Designing a nanobody against a Nitrospirota PilZ domain-containing protein

Target, a PilZ domain-containing protein from Nitrospirota: MVVRKHPRFPVTFSGTLVQPDKLRYPGSLRDLSVKGCRVESIIRPFTGMQLEIHLELPGEATPLTVTKAAVRWTGSAGIGVEFLTVAPPQQERLNRIVQQLSSQAGHA

Starting nanobody: QVQLVESGGGLVQAGGSLRLSCAASGFTSSPLASAWYRQAPGKQRELVAAIYSDGTTNYADFVKGRFTISRGNAKNTVYLQMNSLSVEDTAVYYCATQLYLGRPISYLYWGQGTQVTVSS

A model of the two together, with the target as the first chain:
């Protein structure tokens, strides 16, 4: 049984998965939590690969950066990503957007 | 209504060449990225080549310099030039494009596919 401590919320944000000095994987996020996201991307990274992620957020000019994330699975539903390292200012932005999504889901 | 339509597939002898085209409509901005994938019967769909908005490219190892991905002048057409084809290249080829629909919203779109058959 899988127990989620951090709920995931549906989104359609654009993002980029970045392997430094190699590949960029443009993506469309399909869900988001404080610990990870599911991404649909034109190119699939390998399971276990570590990447940097840049998320575009509504109404914000500067992308949210996840300094290190890991690909946990790939499949028909896309790419499952776990966030490993998020600098404190970016963690605050992530917490804020997830809280906003949680409030919309609860009160919509 | 974003639509992707592949063309240029067909039957070709081993050693021959084909040029695939993917015509995209229903949007006005340049794509974030475009790619060609292929799927042979009983196999998983696999990346062949990708081209990013800045013009850089990525090729699967099996391409070995035989294929070239490019964009047309109007940026709404993507090509795959395939040279030195072998029977192992037989597959349905799909074009895919990652697009904004209004920043920051984006989606991945797929075409319906075009059959490439390489005879020995």

The nanobody's CDR3 loop lies along target Thr12 and Ser14, reaching target Pro26 to Ser28 and Glu56 to Pro58. CDR1, CDR2 and nearby framework residues cover target Pro26, Ile42 and Ile43. Numbering is sequential along each chain, not an antibody scheme, and all mutations are in the binder. The structures are computer models, and the binding effects are predicted from them, not measured.

1. Ile105, in CDR3, only grazes target Thr12. Does the Ile105Trp candidate bind more tightly than the starting nanobody? Prediction: No, binding is far weaker. No reliable pose emerges, perhaps because the indole is too bulky here. The starting nanobody remains the working design.

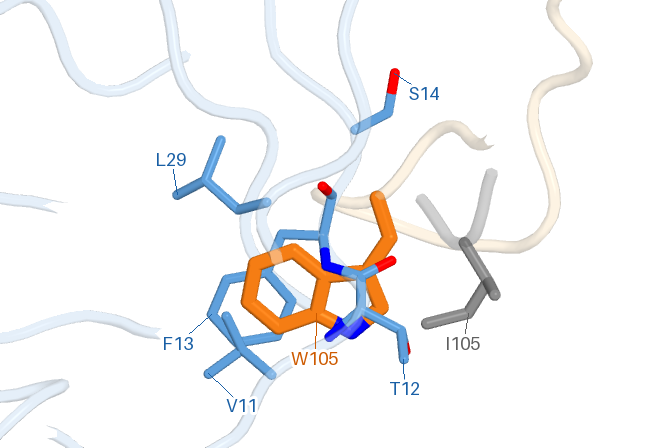
Ile105Trp overlaid on the earlier pose, with the old side chain gray, the new one orange, and target residues including Thr12 and Phe13 blue. Each close-up shows one of several predicted models, with close polar atoms joined by dashes; the text follows the consensus of the predictions, so the two can differ.

2. In CDR3, Tyr100 touches target Ser14 and hydrogen-bonds to target Glu56, while Pro104 pairs backbones with that serine and rests on target Glu56 to Pro58. Would we expect Tyr100Asn/Pro104His to bind less well? Prediction: Yes, weaker binding is expected. The candidate cannot be placed with confidence, and neither mutation can be blamed alone.

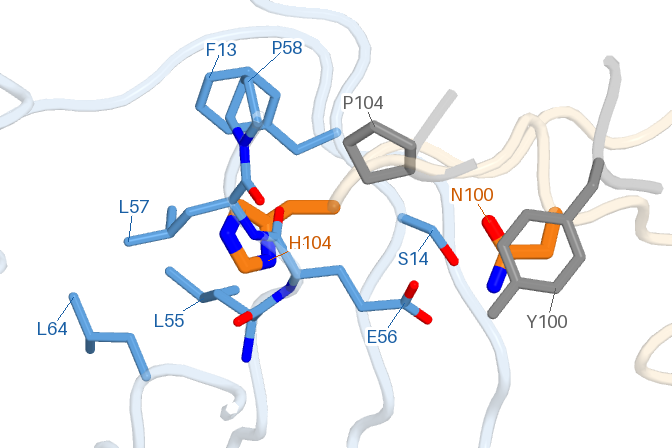
Tyr100Asn/Pro104His overlaid on the earlier pose, near target Ser14, Glu56, Leu57 and Pro58.

3. Gln98, in CDR3, lies over target Pro26 and Gly27, hydrogen-bonding to target Ser28 and the Ile42 backbone. Tighter or looser after Gln98Leu? Prediction: Much tighter. Leucine keeps the packing without those bonds, and binder Pro104 gains target Phe13, though binder Arg103 loses its salt bridge and Ser106 some hydrogen bonds. A nonpolar side chain probably costs less to bury here than an amide. This becomes the working design.

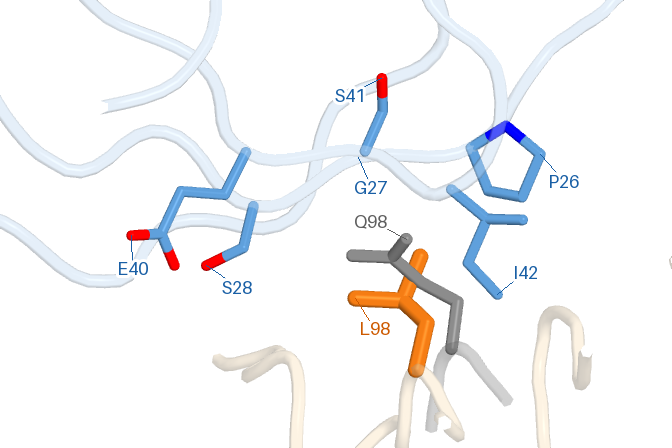
Gln98Leu beside target Pro26, Gly27, Ser28 and Ile42.

4. Leu32, in CDR1, rests against target Pro26. Does binding survive Leu32Trp intact? Prediction: No, it weakens sharply. Tryptophan touches target Ser14 as well as Pro26, but binder Tyr52 loses that proline. The large ring may gain its contact at a neighbor's expense.

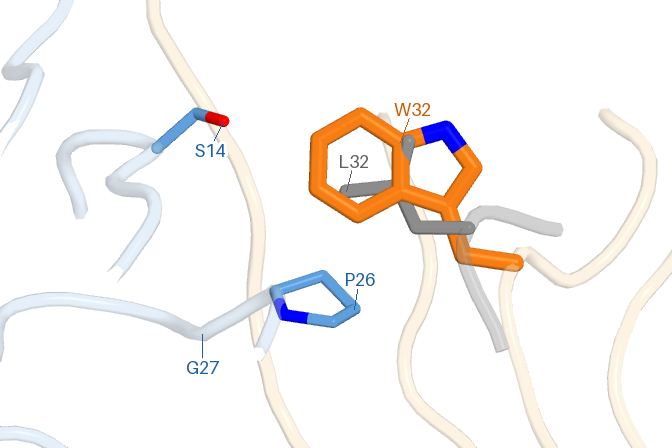
Leu32Trp beside target Ser14, Pro26 and Gly27.

5. Ser106, in CDR3, sits against target Ser14 and hydrogen-bonds with target Thr12, Gly27 and Ser28, largely through backbone atoms. Does Ser106Arg gain or lose affinity? Prediction: It loses a great deal. The nanobody adopts another pose, with the arginine's backbone bonded to target Tyr25. The original site likely has no room for so long a side chain.

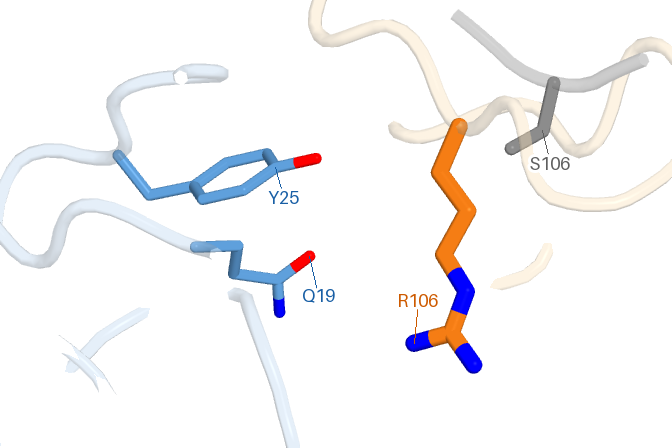
Ser106Arg near target Gln19 and Tyr25, with the old binder overlaid on the new pose.

6. Asn58, in CDR2, contacts target Ile43, and Ile105 now rests on target Thr12. Does Asn58Gln/Ile105Tyr damage binding? Prediction: It doesn't; binding improves. Tyr105 covers target Thr12 and Phe13, while Gln58 only brushes target Tyr25 and Ile43. Binder Leu108 trades target Ile42 for Glu40. Aromatic packing from a ring smaller than tryptophan's may help, but neither mutation is tested alone. Both enter the working design.

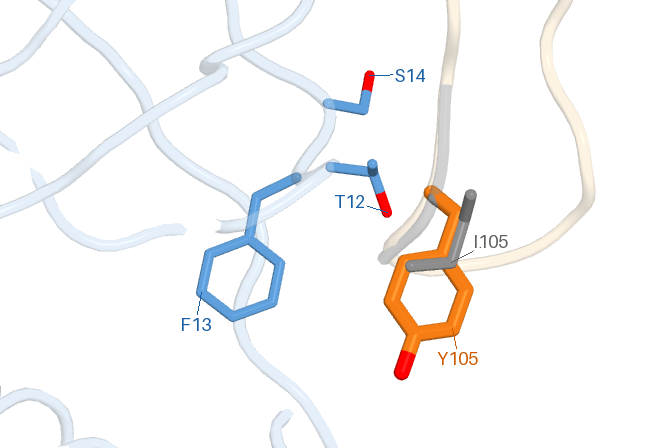
Ile105Tyr beside target Thr12, Phe13 and Ser14.

7. Tyr52, in CDR2, leans on target Tyr25 and Pro26. Does Tyr52Phe bind more tightly than the working design? Prediction: Yes, it does. Phenylalanine keeps both contacts and adds target Ile43, and binder Leu108 regains target Ile42. Dropping the hydroxyl plausibly lets the ring settle into this hydrophobic patch. The mutation is carried forward.

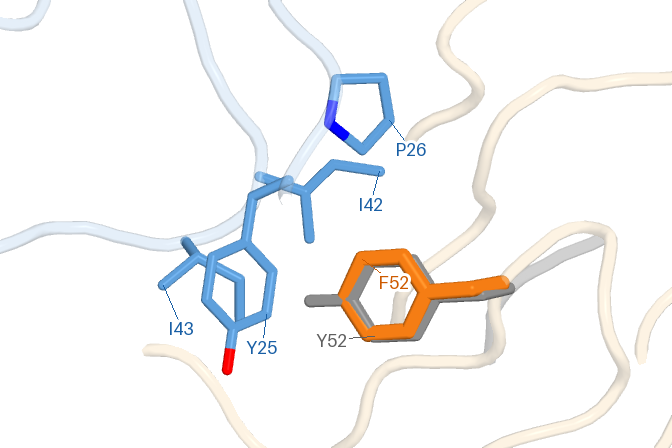
Tyr52Phe among target Tyr25, Pro26, Ile42 and Ile43.

8. Ser106 still bonds to target Thr12, Gly27 and Ser28. Would we anticipate weaker binding from Ser106Thr? Prediction: Yes, binding is weaker. Threonine reproduces serine's contacts, but binder Tyr100 no longer touches target Ser14. Even one added methyl group may crowd the loop.

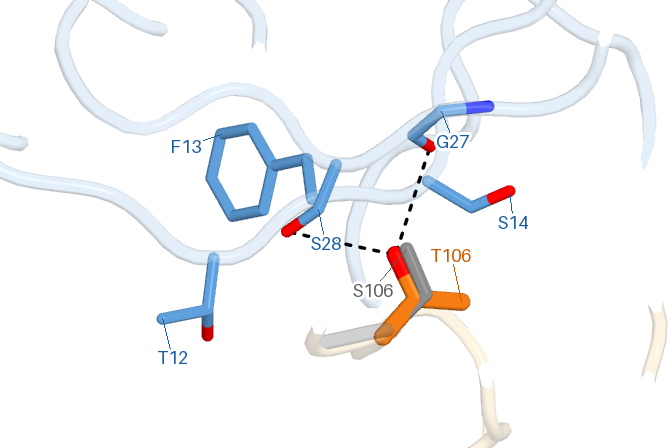
Ser106Thr beside target Thr12, Ser14, Gly27 and Ser28.

9. Tyr100 lies against target Ser14 and Glu56, hydrogen-bonding to the latter. Tighter or looser after Tyr100Arg? Prediction: Neither, really. Binder Arg100 and Arg103 both form salt bridges with target Glu56, while the ring's packing goes and binder Pro104 leaves target Phe13. Gains and losses seem to cancel, and Tyr100 stays.

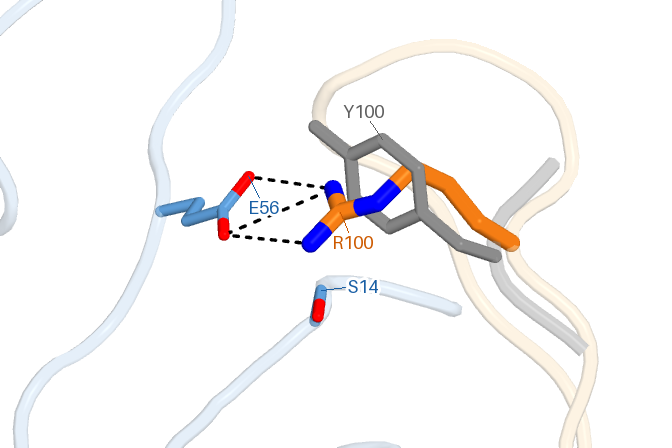
Tyr100Arg beside target Ser14 and Glu56.

10. Leu108, late in CDR3, nestles against target Glu40 and Ile42. Does binding come through Leu108Gly intact? Prediction: No, it weakens greatly. Modelling finds no dependable pose. Glycine removes the hydrophobic side chain and loosens the backbone, and either could be responsible.

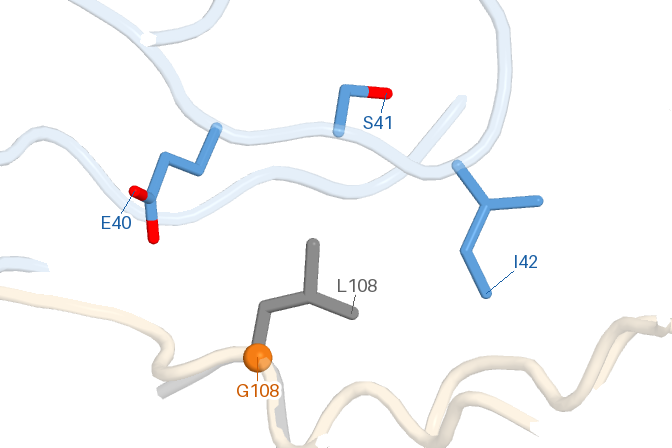
Leu108Gly overlaid on the earlier pose, near target Glu40, Ser41 and Ile42.

11. Leu32 contacts target Pro26, and Gln58 now touches and hydrogen-bonds to target Tyr25. Is affinity gained or lost with Leu32Ile/Gln58Trp? Prediction: Much is lost. Ile32 keeps the proline and Trp58 shifts to target Ile43, while binder Phe52, Arg103 and Pro104 lose target Tyr25, Ala61 and Phe13, respectively. The disturbance seems to spread, and either mutation could start it.

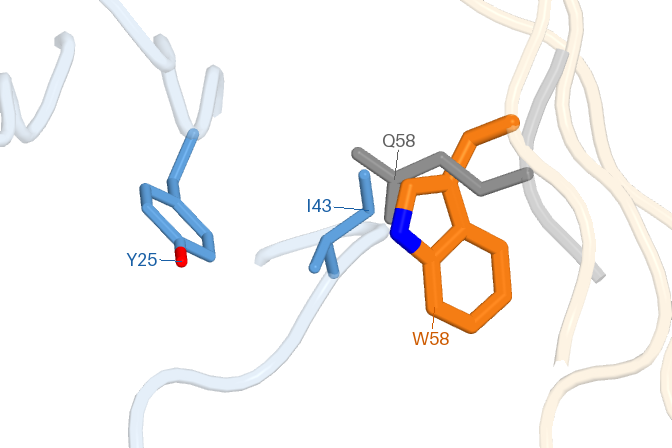
Gln58Trp beside target Tyr25 and Ile43.

12. Gln58 has target Tyr25 as its partner. Does Gln58Lys harm binding? Prediction: It doesn't; binding is stable. Lysine also hydrogen-bonds to that tyrosine and lies against target Ile43, so one flexible polar side chain apparently substitutes for another. The working design keeps glutamine.

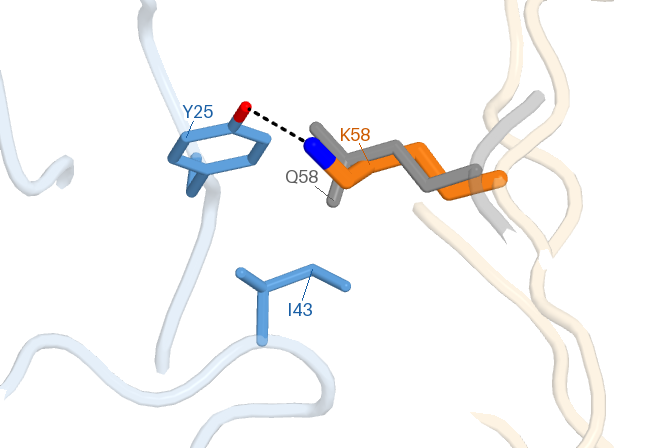
Gln58Lys beside target Tyr25 and Ile43.

13. Gln58 bonds to target Tyr25, and Tyr100 to target Glu56. Does the combination Gln58Lys/Tyr100Arg bind more tightly? Prediction: No, far more weakly. Lys58 merely skims target Ile43, and Arg100 finds no consistent partner. Each mutation is tolerated alone, possibly because the unchanged position steadies the interface.

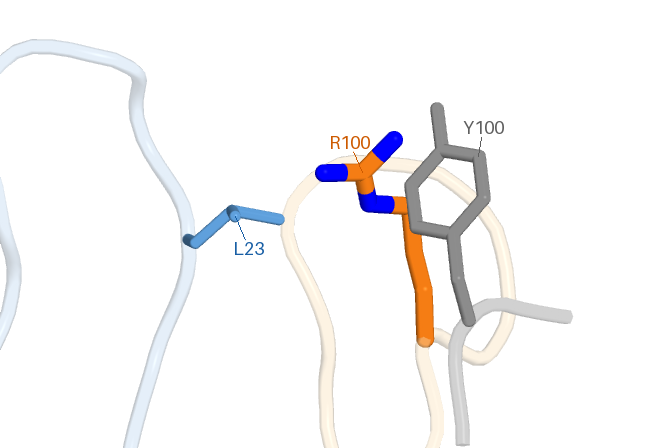
Tyr100Arg near target Leu23, with the old binder overlaid on the new pose.

14. Tyr107, in CDR3, spans target Thr12 and Arg30. Should we expect Tyr107Val to bind less well? Prediction: Yes, far less well. With no trustworthy pose, we can only suppose that short, branched valine fails to replace the ring's broad surface.

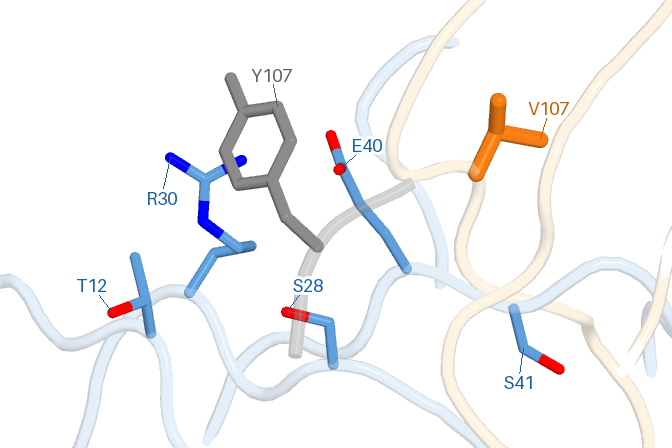
Tyr107Val overlaid on the earlier pose, near target Thr12, Ser28 and Arg30.

15. Leu98 covers target Pro26 and Gly27. Tighter or looser after Leu98Pro? Prediction: Much looser. The nanobody sits differently, with Pro98 against target Ile42 and Arg44. Proline constrains the backbone and lacks an amide hydrogen, so it may distort the base of CDR3.

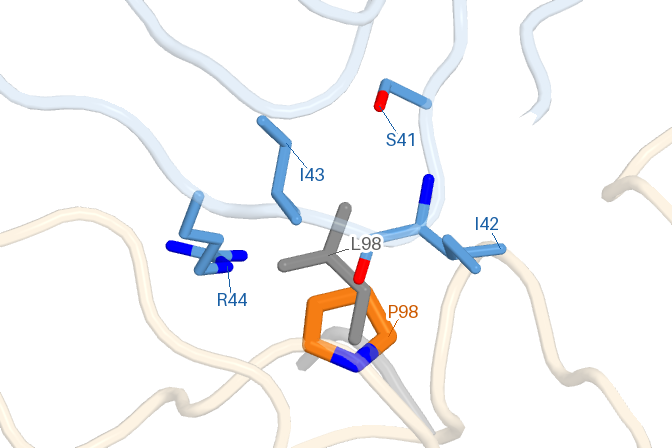
Leu98Pro near target Ile42 and Arg44, with the old binder overlaid on the new pose.

16. Pro104 touches target Phe13 and Glu56 to Pro58, and pairs backbones with target Ser14. Does binding survive Pro104Asn? Prediction: Yes, essentially intact. Asparagine keeps the pairing and bonds to the backbones of target Leu57 and Glu60. That may offset its reduced packing and binder Tyr100's loss of target Glu56. Proline is retained.

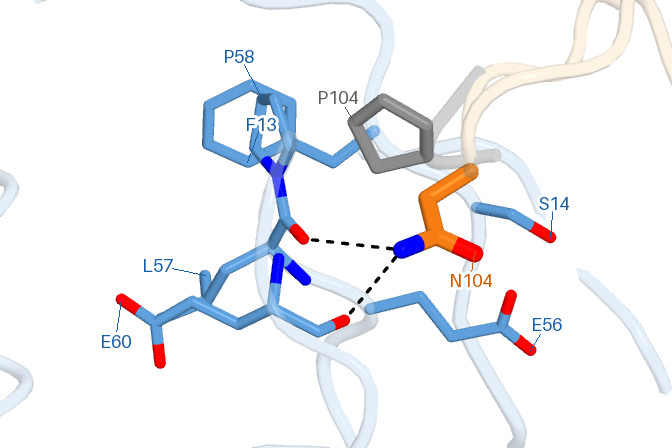
Pro104Asn beside target Ser14, Glu56, Leu57 and Glu60.

17. Gln58 offers target Tyr25 both packing and a hydrogen bond. Does Gln58Val gain or lose affinity? Prediction: Neither; affinity is about the same. Valine rests on target Ile43 instead, suggesting that the hydrogen bond is replaceable. The working design is unchanged.

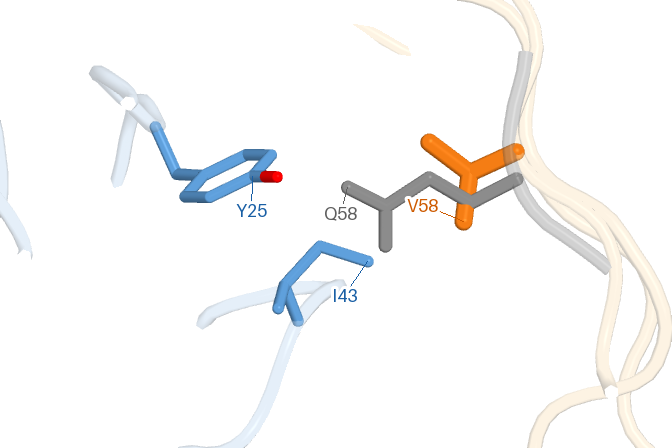
Gln58Val beside target Tyr25 and Ile43.

18. Ser106 is tucked among target Thr12, Ser14, Gly27 and Ser28. Does Ser106Asn damage binding? Prediction: It does, severely. Asparagine adds hydrogen bonds to target Ser14 and Ser28, yet binder Tyr100 loses its packing against target Ser14 and Glu56. As with threonine, extra bulk may displace a neighbor, a cost the new bonds apparently cannot repay.

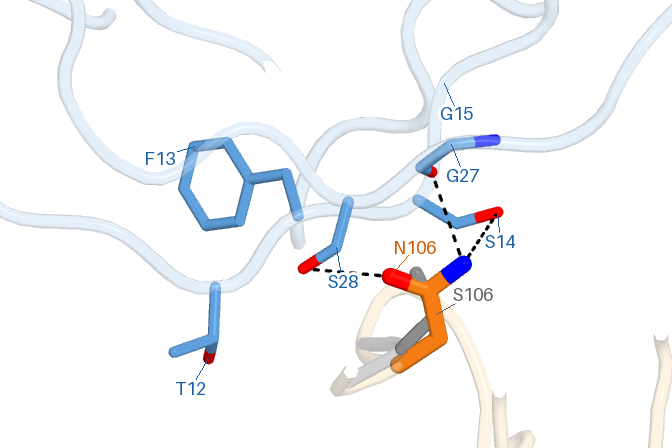
Ser106Asn among target Thr12, Ser14, Gly27 and Ser28.

19. Gln58 meets target Tyr25, and Leu108 meets target Glu40 and Ile42. Does Gln58Trp/Leu108Tyr bind more tightly than the working design? Prediction: No, binding is much weaker. No convincing pose is available to explain why, though either larger ring could crowd the interface.

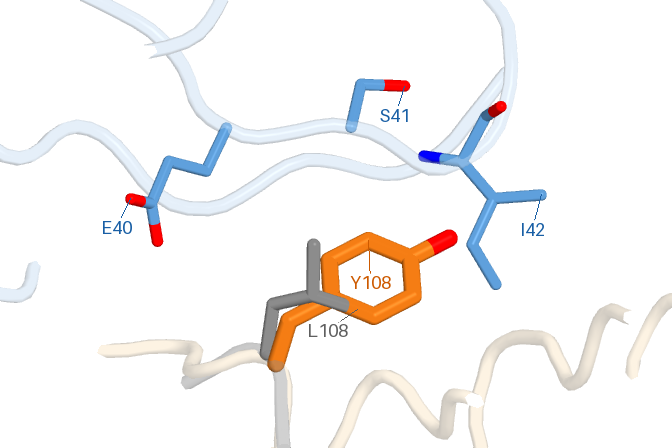
Leu108Tyr overlaid on the earlier pose, near target Glu40, Ser41 and Ile42.

The best design overall is candidate 7, which carries Tyr52Phe/Asn58Gln/Gln98Leu/Ile105Tyr. Its interface is modelled with confidence, and its predicted binding is far better than the starting nanobody's.

Final sequence: QVQLVESGGGLVQAGGSLRLSCAASGFTSSPLASAWYRQAPGKQRELVAAIFSDGTTQYADFVKGRFTISRGNAKNTVYLQMNSLSVEDTAVYYCATLLYLGRPYSYLYWGQGTQVTVSS

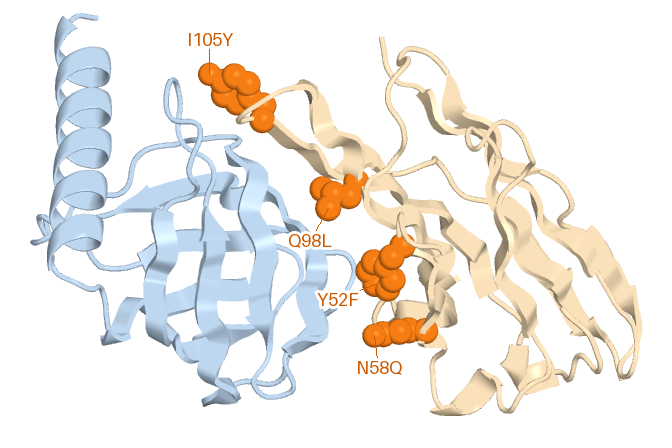
The final complex, with the target pale blue, the binder pale orange, and side chains that differ from the start as orange spheres.

What, then, does this target want? The predictions favor fitted nonpolar side chains around target Pro26: binder Leu98 and Phe52, alongside Leu32. In CDR3 they favor backbone hydrogen bonds to target Thr12 and Ser14, a small serine at 106, a tyrosine at 107 reaching target Arg30, and a leucine at 108 against target Ile42. Binder Tyr105 adds contact with target Phe13, though its benefit is seen only together with Gln58.

There is more latitude at binder positions 58 (glutamine, lysine or valine), 100 (tyrosine or arginine) and 104 (proline or asparagine), but Lys58 and Arg100 fare badly together. The predictions argue against tryptophan at 32 or 105, proline at 98, shrinking 107 or 108, and enlarging Ser106, even when doing so adds hydrogen bonds.